# Side-chain replacements in a minibinder against a DNA repair methyltransferase

## The starting design

The starting design was a 79-residue minibinder modelled against methylated-DNA--protein-cysteine methyltransferase from Thermoprotei.

Target sequence: MDEEILYDVLEFIPMGYVTTYKALGKFLGINQRKVAYLLKNNKNPIIVPCHRVVMSNGELGGYTPYGKNFKKSLLESEGVKIVNGKVDKKCIIEDLSLLEKFY

Starting binder sequence: NKNIFSPERMKIRLERVDRKLSEKLGSEEETKKVFKKAGFTDEEVEKIRQGNFSPSEHAKFMKKLAKLLILLVKILASQ

Computed backbone of the complex, before any changes:
């Protein structure tokens, strides 16, 4: 499993939704720390939407290089609902094997 | 709208998935079976390669391409 596959999966996370480090790790068969490392090293953050990856409890986590506040603003502009610093559960895709159902 | 790829981006993604499936499966026949399982006809694949399809076809192809990517990941993860 290589980083191109991770980035391809992220491109299919639709605007208005996010997924989690846990969901990505489970779907790709790699641990969550490797997912976080690959996302931190994303060299095309505008094209590859790593801002659509949050923690499983809905907390945003970091967003290198732009910061958490920018990540929040970007997600809200896309229609993601954030309440008390956590993404609304209905905006979170927890099982990526069901991704085509969002199309 | 939501996640509309340009025709060129759709072609690039389809060709990348085709290449990765072919590398893993080692068989054009087995790769075609996966494309069929995702719902693609040979004609639809050709429309994507040529970039010649309507907006309504574009939406349908996005769903099939998402399914194809899911199948690729499952195949890669099963090894």
């Amino acid at each position: 499993m290589d980083e191109e596959i991770l980035y391809d999966v992220l491109e299919f996370i639709p605007m208005g939704y996010v997924t989690t480090y846990k969901a990505l790790g489970k779907f790709l068969g790699i641990n969550q720390r490797k997912v976080a490392y690959l996302l931190k090293n994303n060299k095309n953050p505008i094209i590859v939407p790593c801002h659509r990856v949050v923690m499983s409890n809905g907390e945003l986590g970091g967003y290198t290089p732009y910061g958490k506040n920018f990540k929040k603003s970007l997600l809200e502009s896309e229609g993601v609902k954030i309440v008390n610093g956590k993404v609304d559960k209905k905006c979170i895709i927890e099982d990526l094997s069901l991704l085509e159902k969002f199309y | 709208n939501k996640n509309i790829f340009s025709p060129e981006r759709m072609k690039i993604r389809l060709e990348r998935v085709d290449r990765k499936l072919s590398e893993k499966l080692g068989s054009e026949e087995e790769t075609k079976k996966v494309f069929k399982k995702a719902g693609f006809t040979d004609e639809e694949v050709e429309k994507i390669r040529q970039g010649n399809f309507s907006p309504s076809e574009h939406a349908k192809f996005m769903k099939k391409l998402a399914k194809l990517l899911i199948l690729l990941v499952k195949i890669l993860a099963s090894q």

The binder's helix 4 laid M62, L65, A66, L69, I70, V73 and L76 across a largely hydrophobic target surface that included I5, V9, F12, F27, L28, L99 and Y103. On the same helix, K63 and K67 met target E100. Binder helix 1 paired the positive charges of R9, R13, R16 and K20 with an acidic strip formed by target D2, E4, D8 and E11. In the binder's N-terminal loop, N3 lay against target P14, and F5 against target E11 and F12.

All structures and outcomes described here came from computational prediction, and none was measured in a laboratory. Each candidate was made from the current lead, initially the starting design, and compared with it.

## L69H

L69H, in binder helix 4, scored level with the starting design. Leucine had rested against target D8, V9 and F12, whereas histidine touched only F12. Elsewhere, binder R13 gained packing against target D8. The histidine ring may have filled enough space to make up for its greater polarity, but the replacement was not kept.

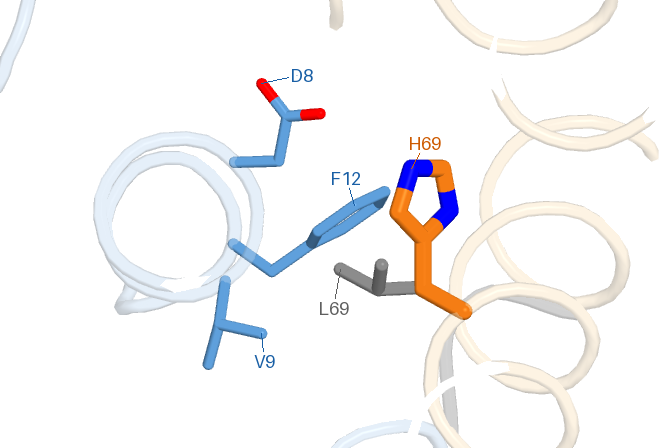
L69H is shown with the old side chain in gray, the new one in orange, and target D8, V9 and F12 in blue. Each close-up shows one of several predicted models, with close polar atoms joined by dashes; only those that persist from model to model count as bonds in the text.

## F5L

Predicted affinity was essentially unchanged by F5L, in the binder's N-terminal loop. The smaller leucine gave up target E11 but still reached F12, and binder R13 again settled against target D8. An aromatic ring therefore seemed dispensable here. The starting design remained the current lead.

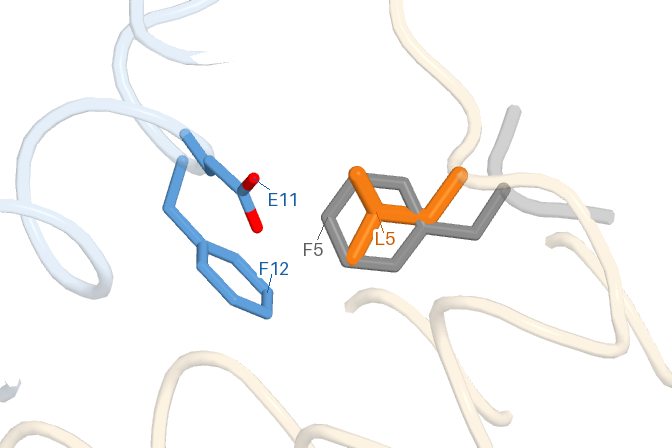
F5L is shown beside target E11 and F12.

## I70M

With I70M in helix 4, the modelled interface deteriorated. Isoleucine had fitted among target F27, S97, L99 and E100, and methionine retained only F27 and S97. Both side chains are hydrophobic, so shape was the likelier cause: branched isoleucine probably filled this site better than a flexible, unbranched chain. Isoleucine stayed.

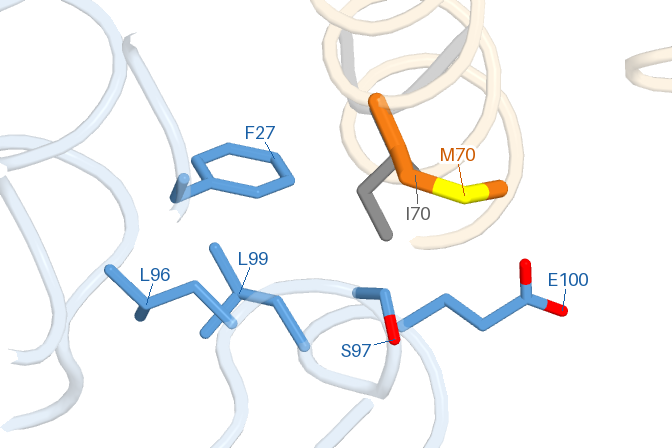
I70M is shown among target F27, L96, S97, L99 and E100.

## L69A

The L69A candidate scored far below the current lead and was discarded. Alanine's methyl group reached target F12 but fell short of D8 and V9. Other helix 4 contacts went too: binder K63 lost its hydrogen bond to the backbone of target Y103, binder I70 left target E100, and binder L76 left target M1. Histidine had also touched only F12, without penalty, so lost bulk and a disturbed seating of the helix seemed the better explanation.

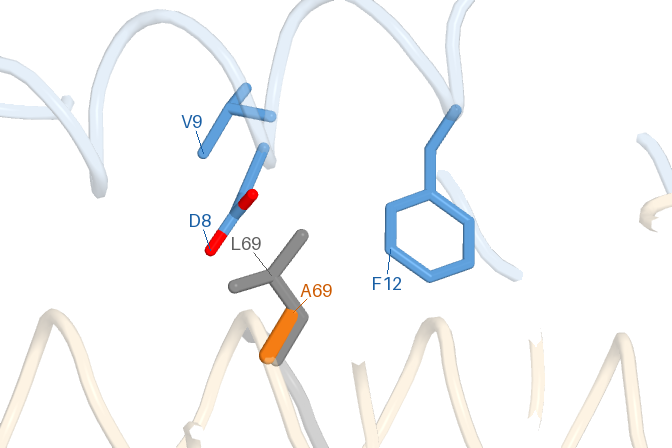
L69A is shown with target D8, V9 and F12.

## A66M

A66M, in helix 4, was computed to be unfavorable. Methionine preserved alanine's contacts with target F12, E100 and Y103 and added L99. However, binder I70 lost target L99 and E100, and binder K63 lost its hydrogen bond to the E100 backbone. The long side chain appeared to compete with its own neighbors, at a cost that new helix 1 contacts with target E4 and E11 did not repay. The current lead kept alanine.

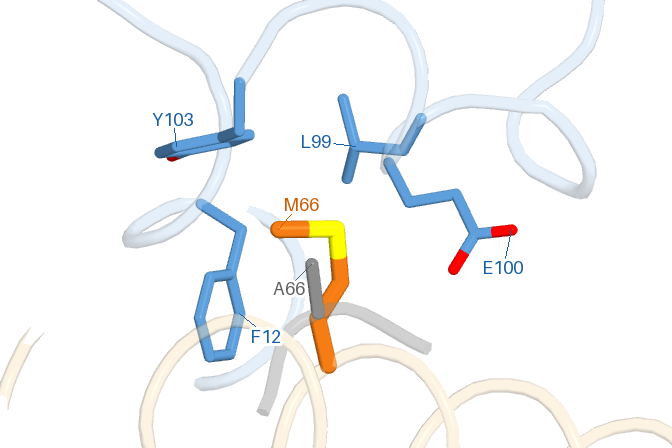
A66M is shown with target F12, L99, E100 and Y103.

## L69G

L69G was predicted to destabilize the complex severely and was rejected. The binder could not be placed reliably on the target, so there were no new contacts to interpret. Glycine removes the side chain that had met target D8, V9 and F12, and its flexible backbone also disfavors a helix. Either effect could have contributed.

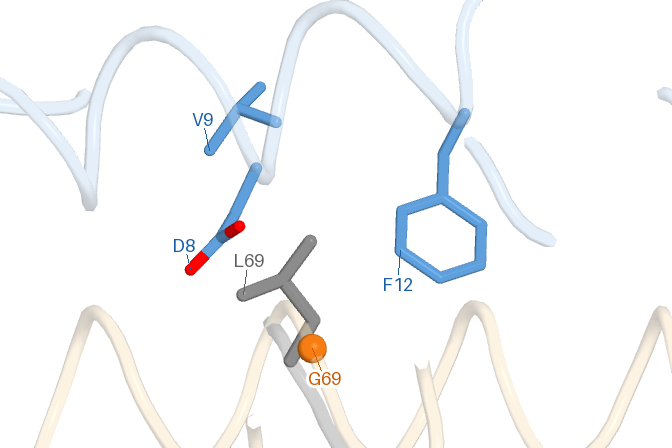
The site of L69G is shown with target D8, V9 and F12.

## F5L+A77K

The candidate F5L+A77K scored above the starting design and became the current lead. Near the end of helix 4, alanine had only grazed target M1. Lysine lay along target F27 and L28 and hydrogen-bonded to the backbone of K26 and F27. This chemistry suits the end of a target helix, where exposed carbonyls can accept hydrogen bonds while lysine's methylene groups cover hydrophobic side chains.

Binder L5 again touched target F12, binder R13 gained packing on target D8, and binder I70 lost target E100. Since F5L alone had been neutral, A77K probably supplied the gain. Both replacements were carried forward.

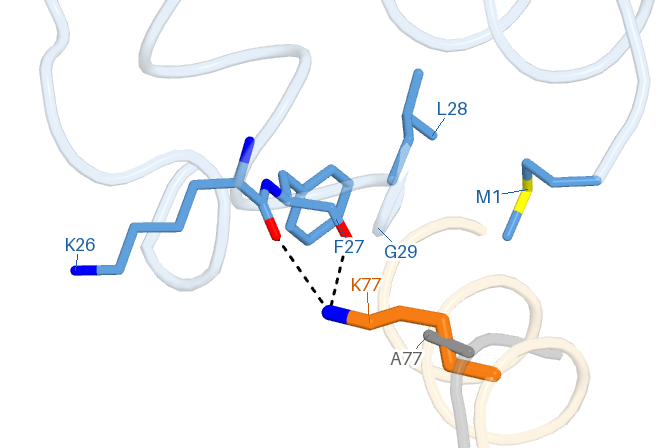
A77K is shown with target M1, K26, F27, L28 and G29.

## L65F

L65F, in helix 4, made no appreciable difference to predicted affinity. Phenylalanine met target F12 just as leucine had, so the larger ring found no new partner. Binder N3 gained a hydrogen bond to target R52 and binder K63 gained packing against target E100, without evident benefit. Leucine was retained.

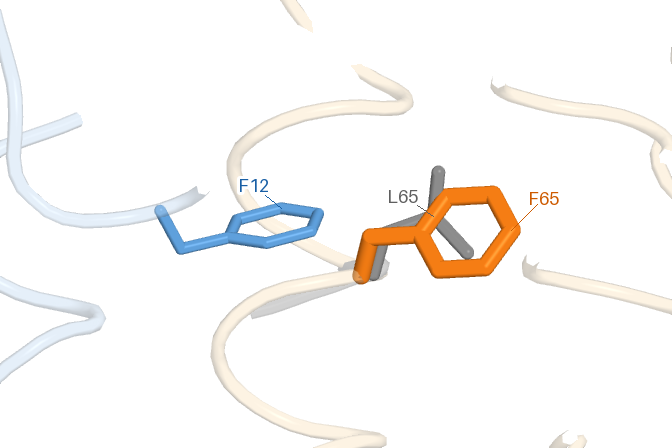
L65F is shown next to target F12.

## I4F

The modelled interface improved with I4F, in the N-terminal loop. Isoleucine had made no lasting contact with the target, but phenylalanine reached target Y103, and the neighboring binder L5 picked up target E11. Pairing aromatic side chains plausibly anchored the loop and extended the buried surface. This candidate became the current lead.

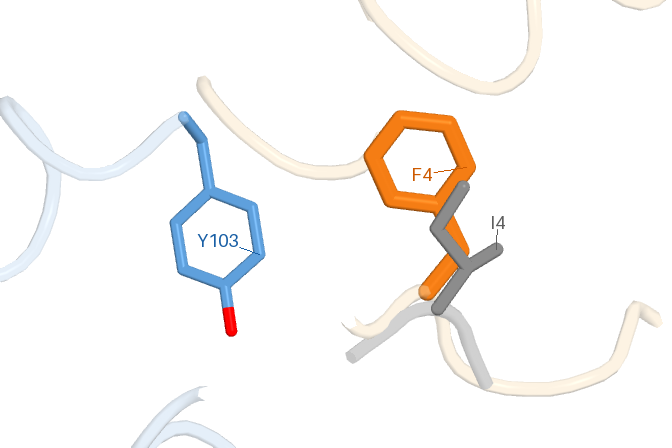
I4F is shown next to target Y103.

## S54T

S54T was computed to be neutral and was not adopted. Neither serine nor threonine engaged the target consistently from this binder loop, so the extra methyl group presumably had nothing to bury against. Binder R16 lost its packing on target D8 at no apparent cost.

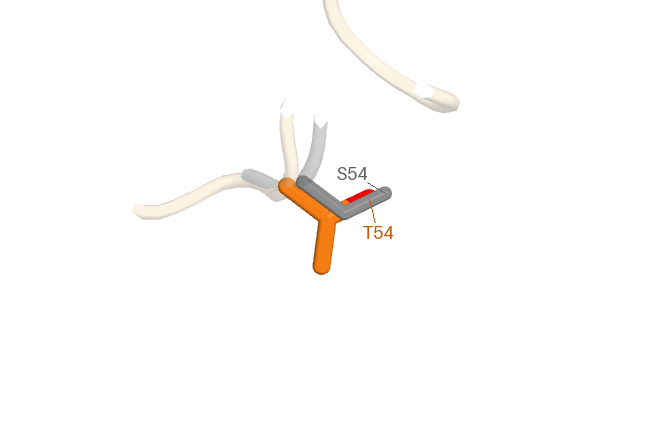
S54T is shown with no target residue near enough to be drawn.

## R13I

Predicted affinity was higher with R13I, in helix 1, and the replacement joined the current lead. Arginine had formed salt bridges with target D8 and E11. Isoleucine gave these up, stayed against D8 and reached target F12. Binder R9 also gained target I47, while binder L76 lost target I5.

Exposed salt bridges often contribute little because water competes for both charges, and binder R9 and R16 still paired with the same acidic residues. Covering more of target F12 was probably worth more than the lost charge.

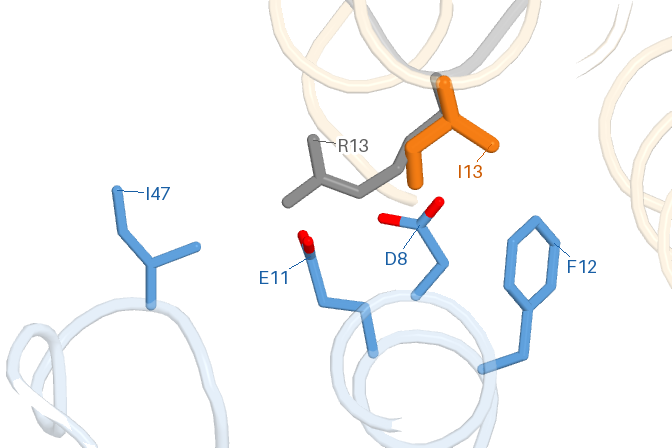
R13I is shown with target D8, E11, F12 and I47.

## N52D+K74E

N52D+K74E scored about the same as the current lead. Binder loop position 52 had no persistent target partner before or after. In helix 4, K74 had only brushed target S97, and glutamate made no stable contact. Although binder K67 gained a salt bridge to target E100, the added negative charges seemed too peripheral to matter. Neither replacement was kept.

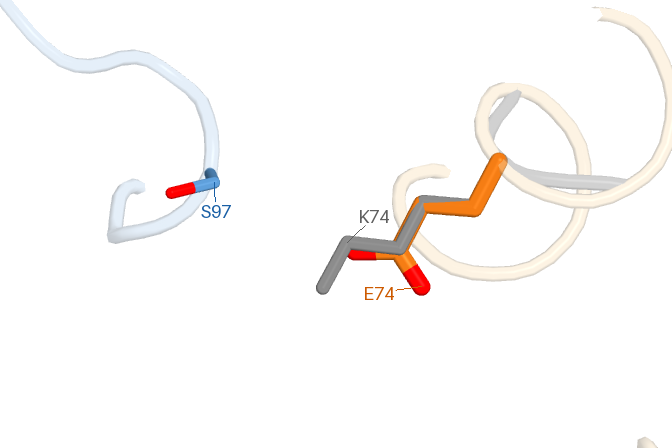
K74E is shown near target S97.

## N3T+K77R

The modelled interface neither improved nor deteriorated with N3T+K77R. In the current lead, binder N3 lay against target P14 and hydrogen-bonded to the M15 backbone, whereas threonine merely skimmed P14 and Y103. At binder position 77, arginine preserved the hydrogen bonds to the target K26 and F27 backbone, while its packing shifted from F27 and L28 to L28 and G29. Both replacements may have been harmless, or their effects may have cancelled. The current lead was unchanged.

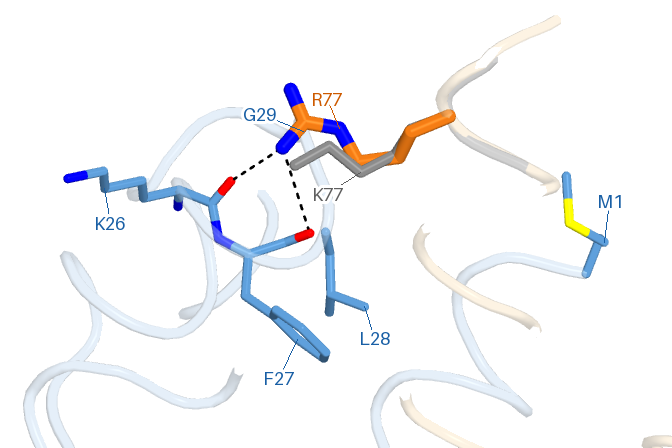
K77R is shown with target M1, K26, F27, L28 and G29.

## I13Y+V73F

Predicted affinity was much lower for I13Y+V73F, and the pair was dropped. Tyrosine touched target D8 and F12 as isoleucine had, and phenylalanine in helix 4 added target I5 to valine's F27 and L28. Elsewhere, binder L5 lost target E11, binder R9 lost target I47, and binder K20 lost its salt bridge to target D2. Binder K20 and A66 gained packing on target E4 and Y103, respectively.

These mixed changes did not readily explain so large a decline. The bulky rings may have crowded the interface, but neither was tried alone, so neither could be singled out.

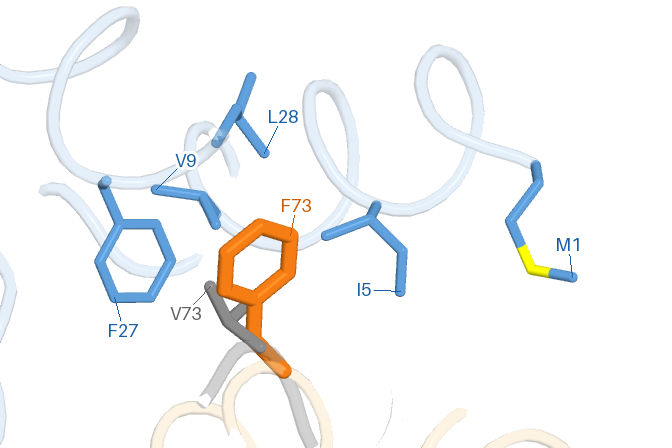
V73F is shown with target M1, I5, V9, F27 and L28.

## A66V

A66V left predicted affinity about where it had been and was not carried forward. Valine kept alanine's contacts with target F12 and E100 and added L99, which binder I70 lost in turn. The site apparently had room for a modest enlargement, though the new contact simply passed from one binder residue to another.

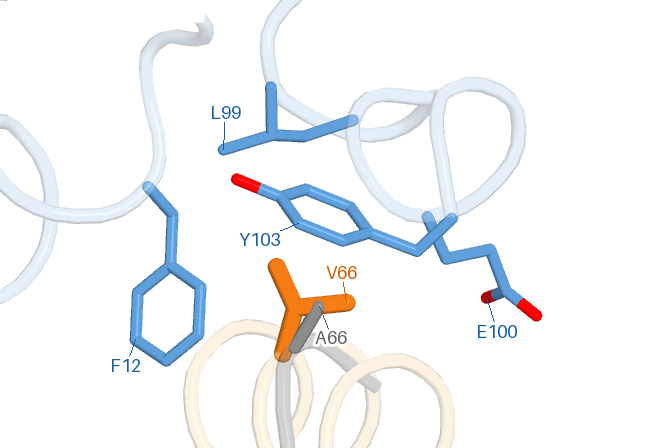
A66V is shown among target F12, L99, E100 and Y103.

## A66R

A66R was predicted to destabilize the complex, so alanine stayed. Arginine packed against target F12 and Y103 and formed a salt bridge with E100, which binder K63 now also leaned on. However, binder F4 and M62 both lost target Y103, and binder K20 lost its salt bridge to target E4. As with methionine, a long side chain here seemed to win contacts by displacing its neighbors.

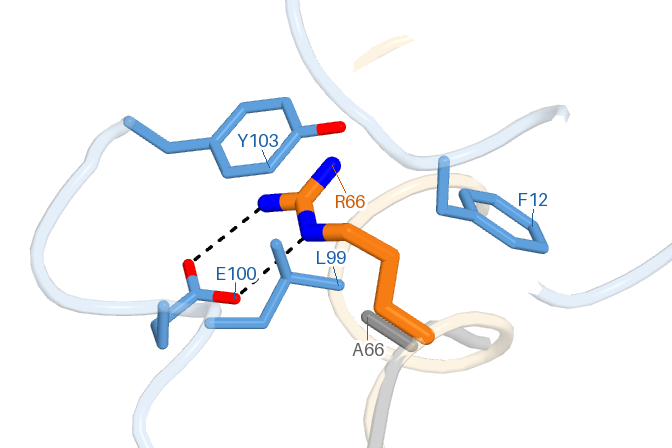
A66R is shown beside target F12, L99, E100 and Y103.

## K77Q

K77Q scored on a par with the current lead, which kept its lysine. Glutamine lost the packing on target F27 and L28, and hydrogen-bonded to the backbone of those residues where lysine had bonded to K26 and F27. Taken with the lysine and arginine candidates, this suggested that donating hydrogen bonds to the target backbone mattered more than positive charge.

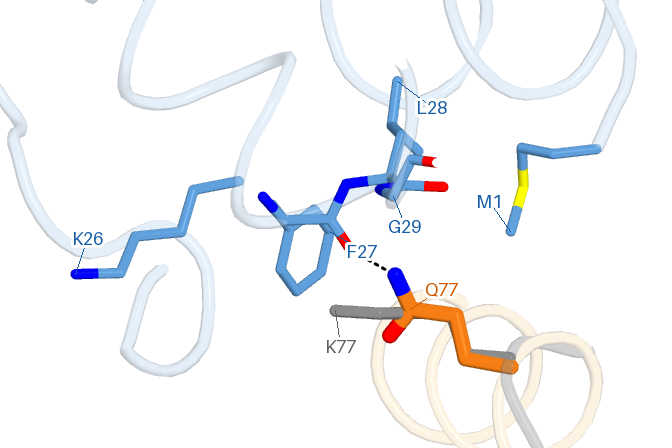
K77Q is shown with target M1, K26, F27, L28 and G29.

## The final design: I4F+F5L+R13I+A77K

The best design overall carried I4F+F5L+R13I+A77K. It scored far above the starting design, and its interface was predicted with confidence.

Final binder sequence: NKNFLSPERMKIILERVDRKLSEKLGSEEETKKVFKKAGFTDEEVEKIRQGNFSPSEHAKFMKKLAKLLILLVKILKSQ

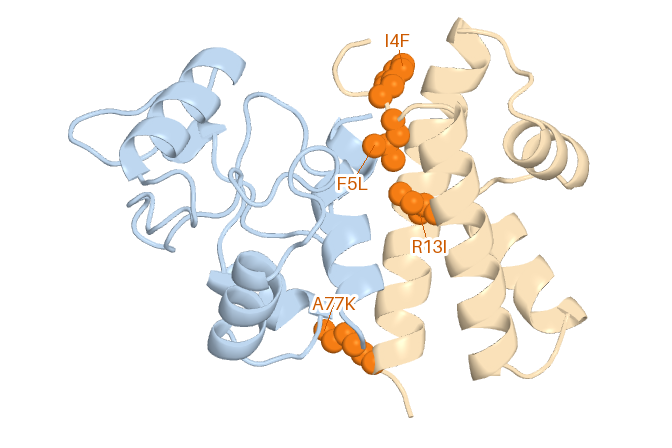
The whole final complex is shown with the target in pale blue, the binder in pale orange, and the side chains that differ from the start as orange spheres.

## What this target wanted from a binder

The predictions favored hydrophobic cover around target F12, supplied by binder positions 5, 13, 62, 65, 66 and 69, and continuing toward target F27 and L28 through binder I70 and V73. Position 69 needed bulk, with leucine or histidine serving. Position 70 preferred isoleucine to methionine, position 66 suited alanine or valine, and position 13 did better with isoleucine than arginine. Positions 5 and 65 accepted either leucine or phenylalanine.

Around this core, the predictions favored phenylalanine at binder position 4 against target Y103, and a long hydrogen-bond donor at binder position 77 for the backbone near target F27. Binder R9, R16 and K20 complemented the target's acidic strip, although they were never replaced to test their importance.

The predictions disfavored alanine or glycine at binder position 69, long side chains at 66, and aromatic rings at 13 and 73 together. Replacements at the peripheral positions 52, 54 and 74 brought no computed benefit.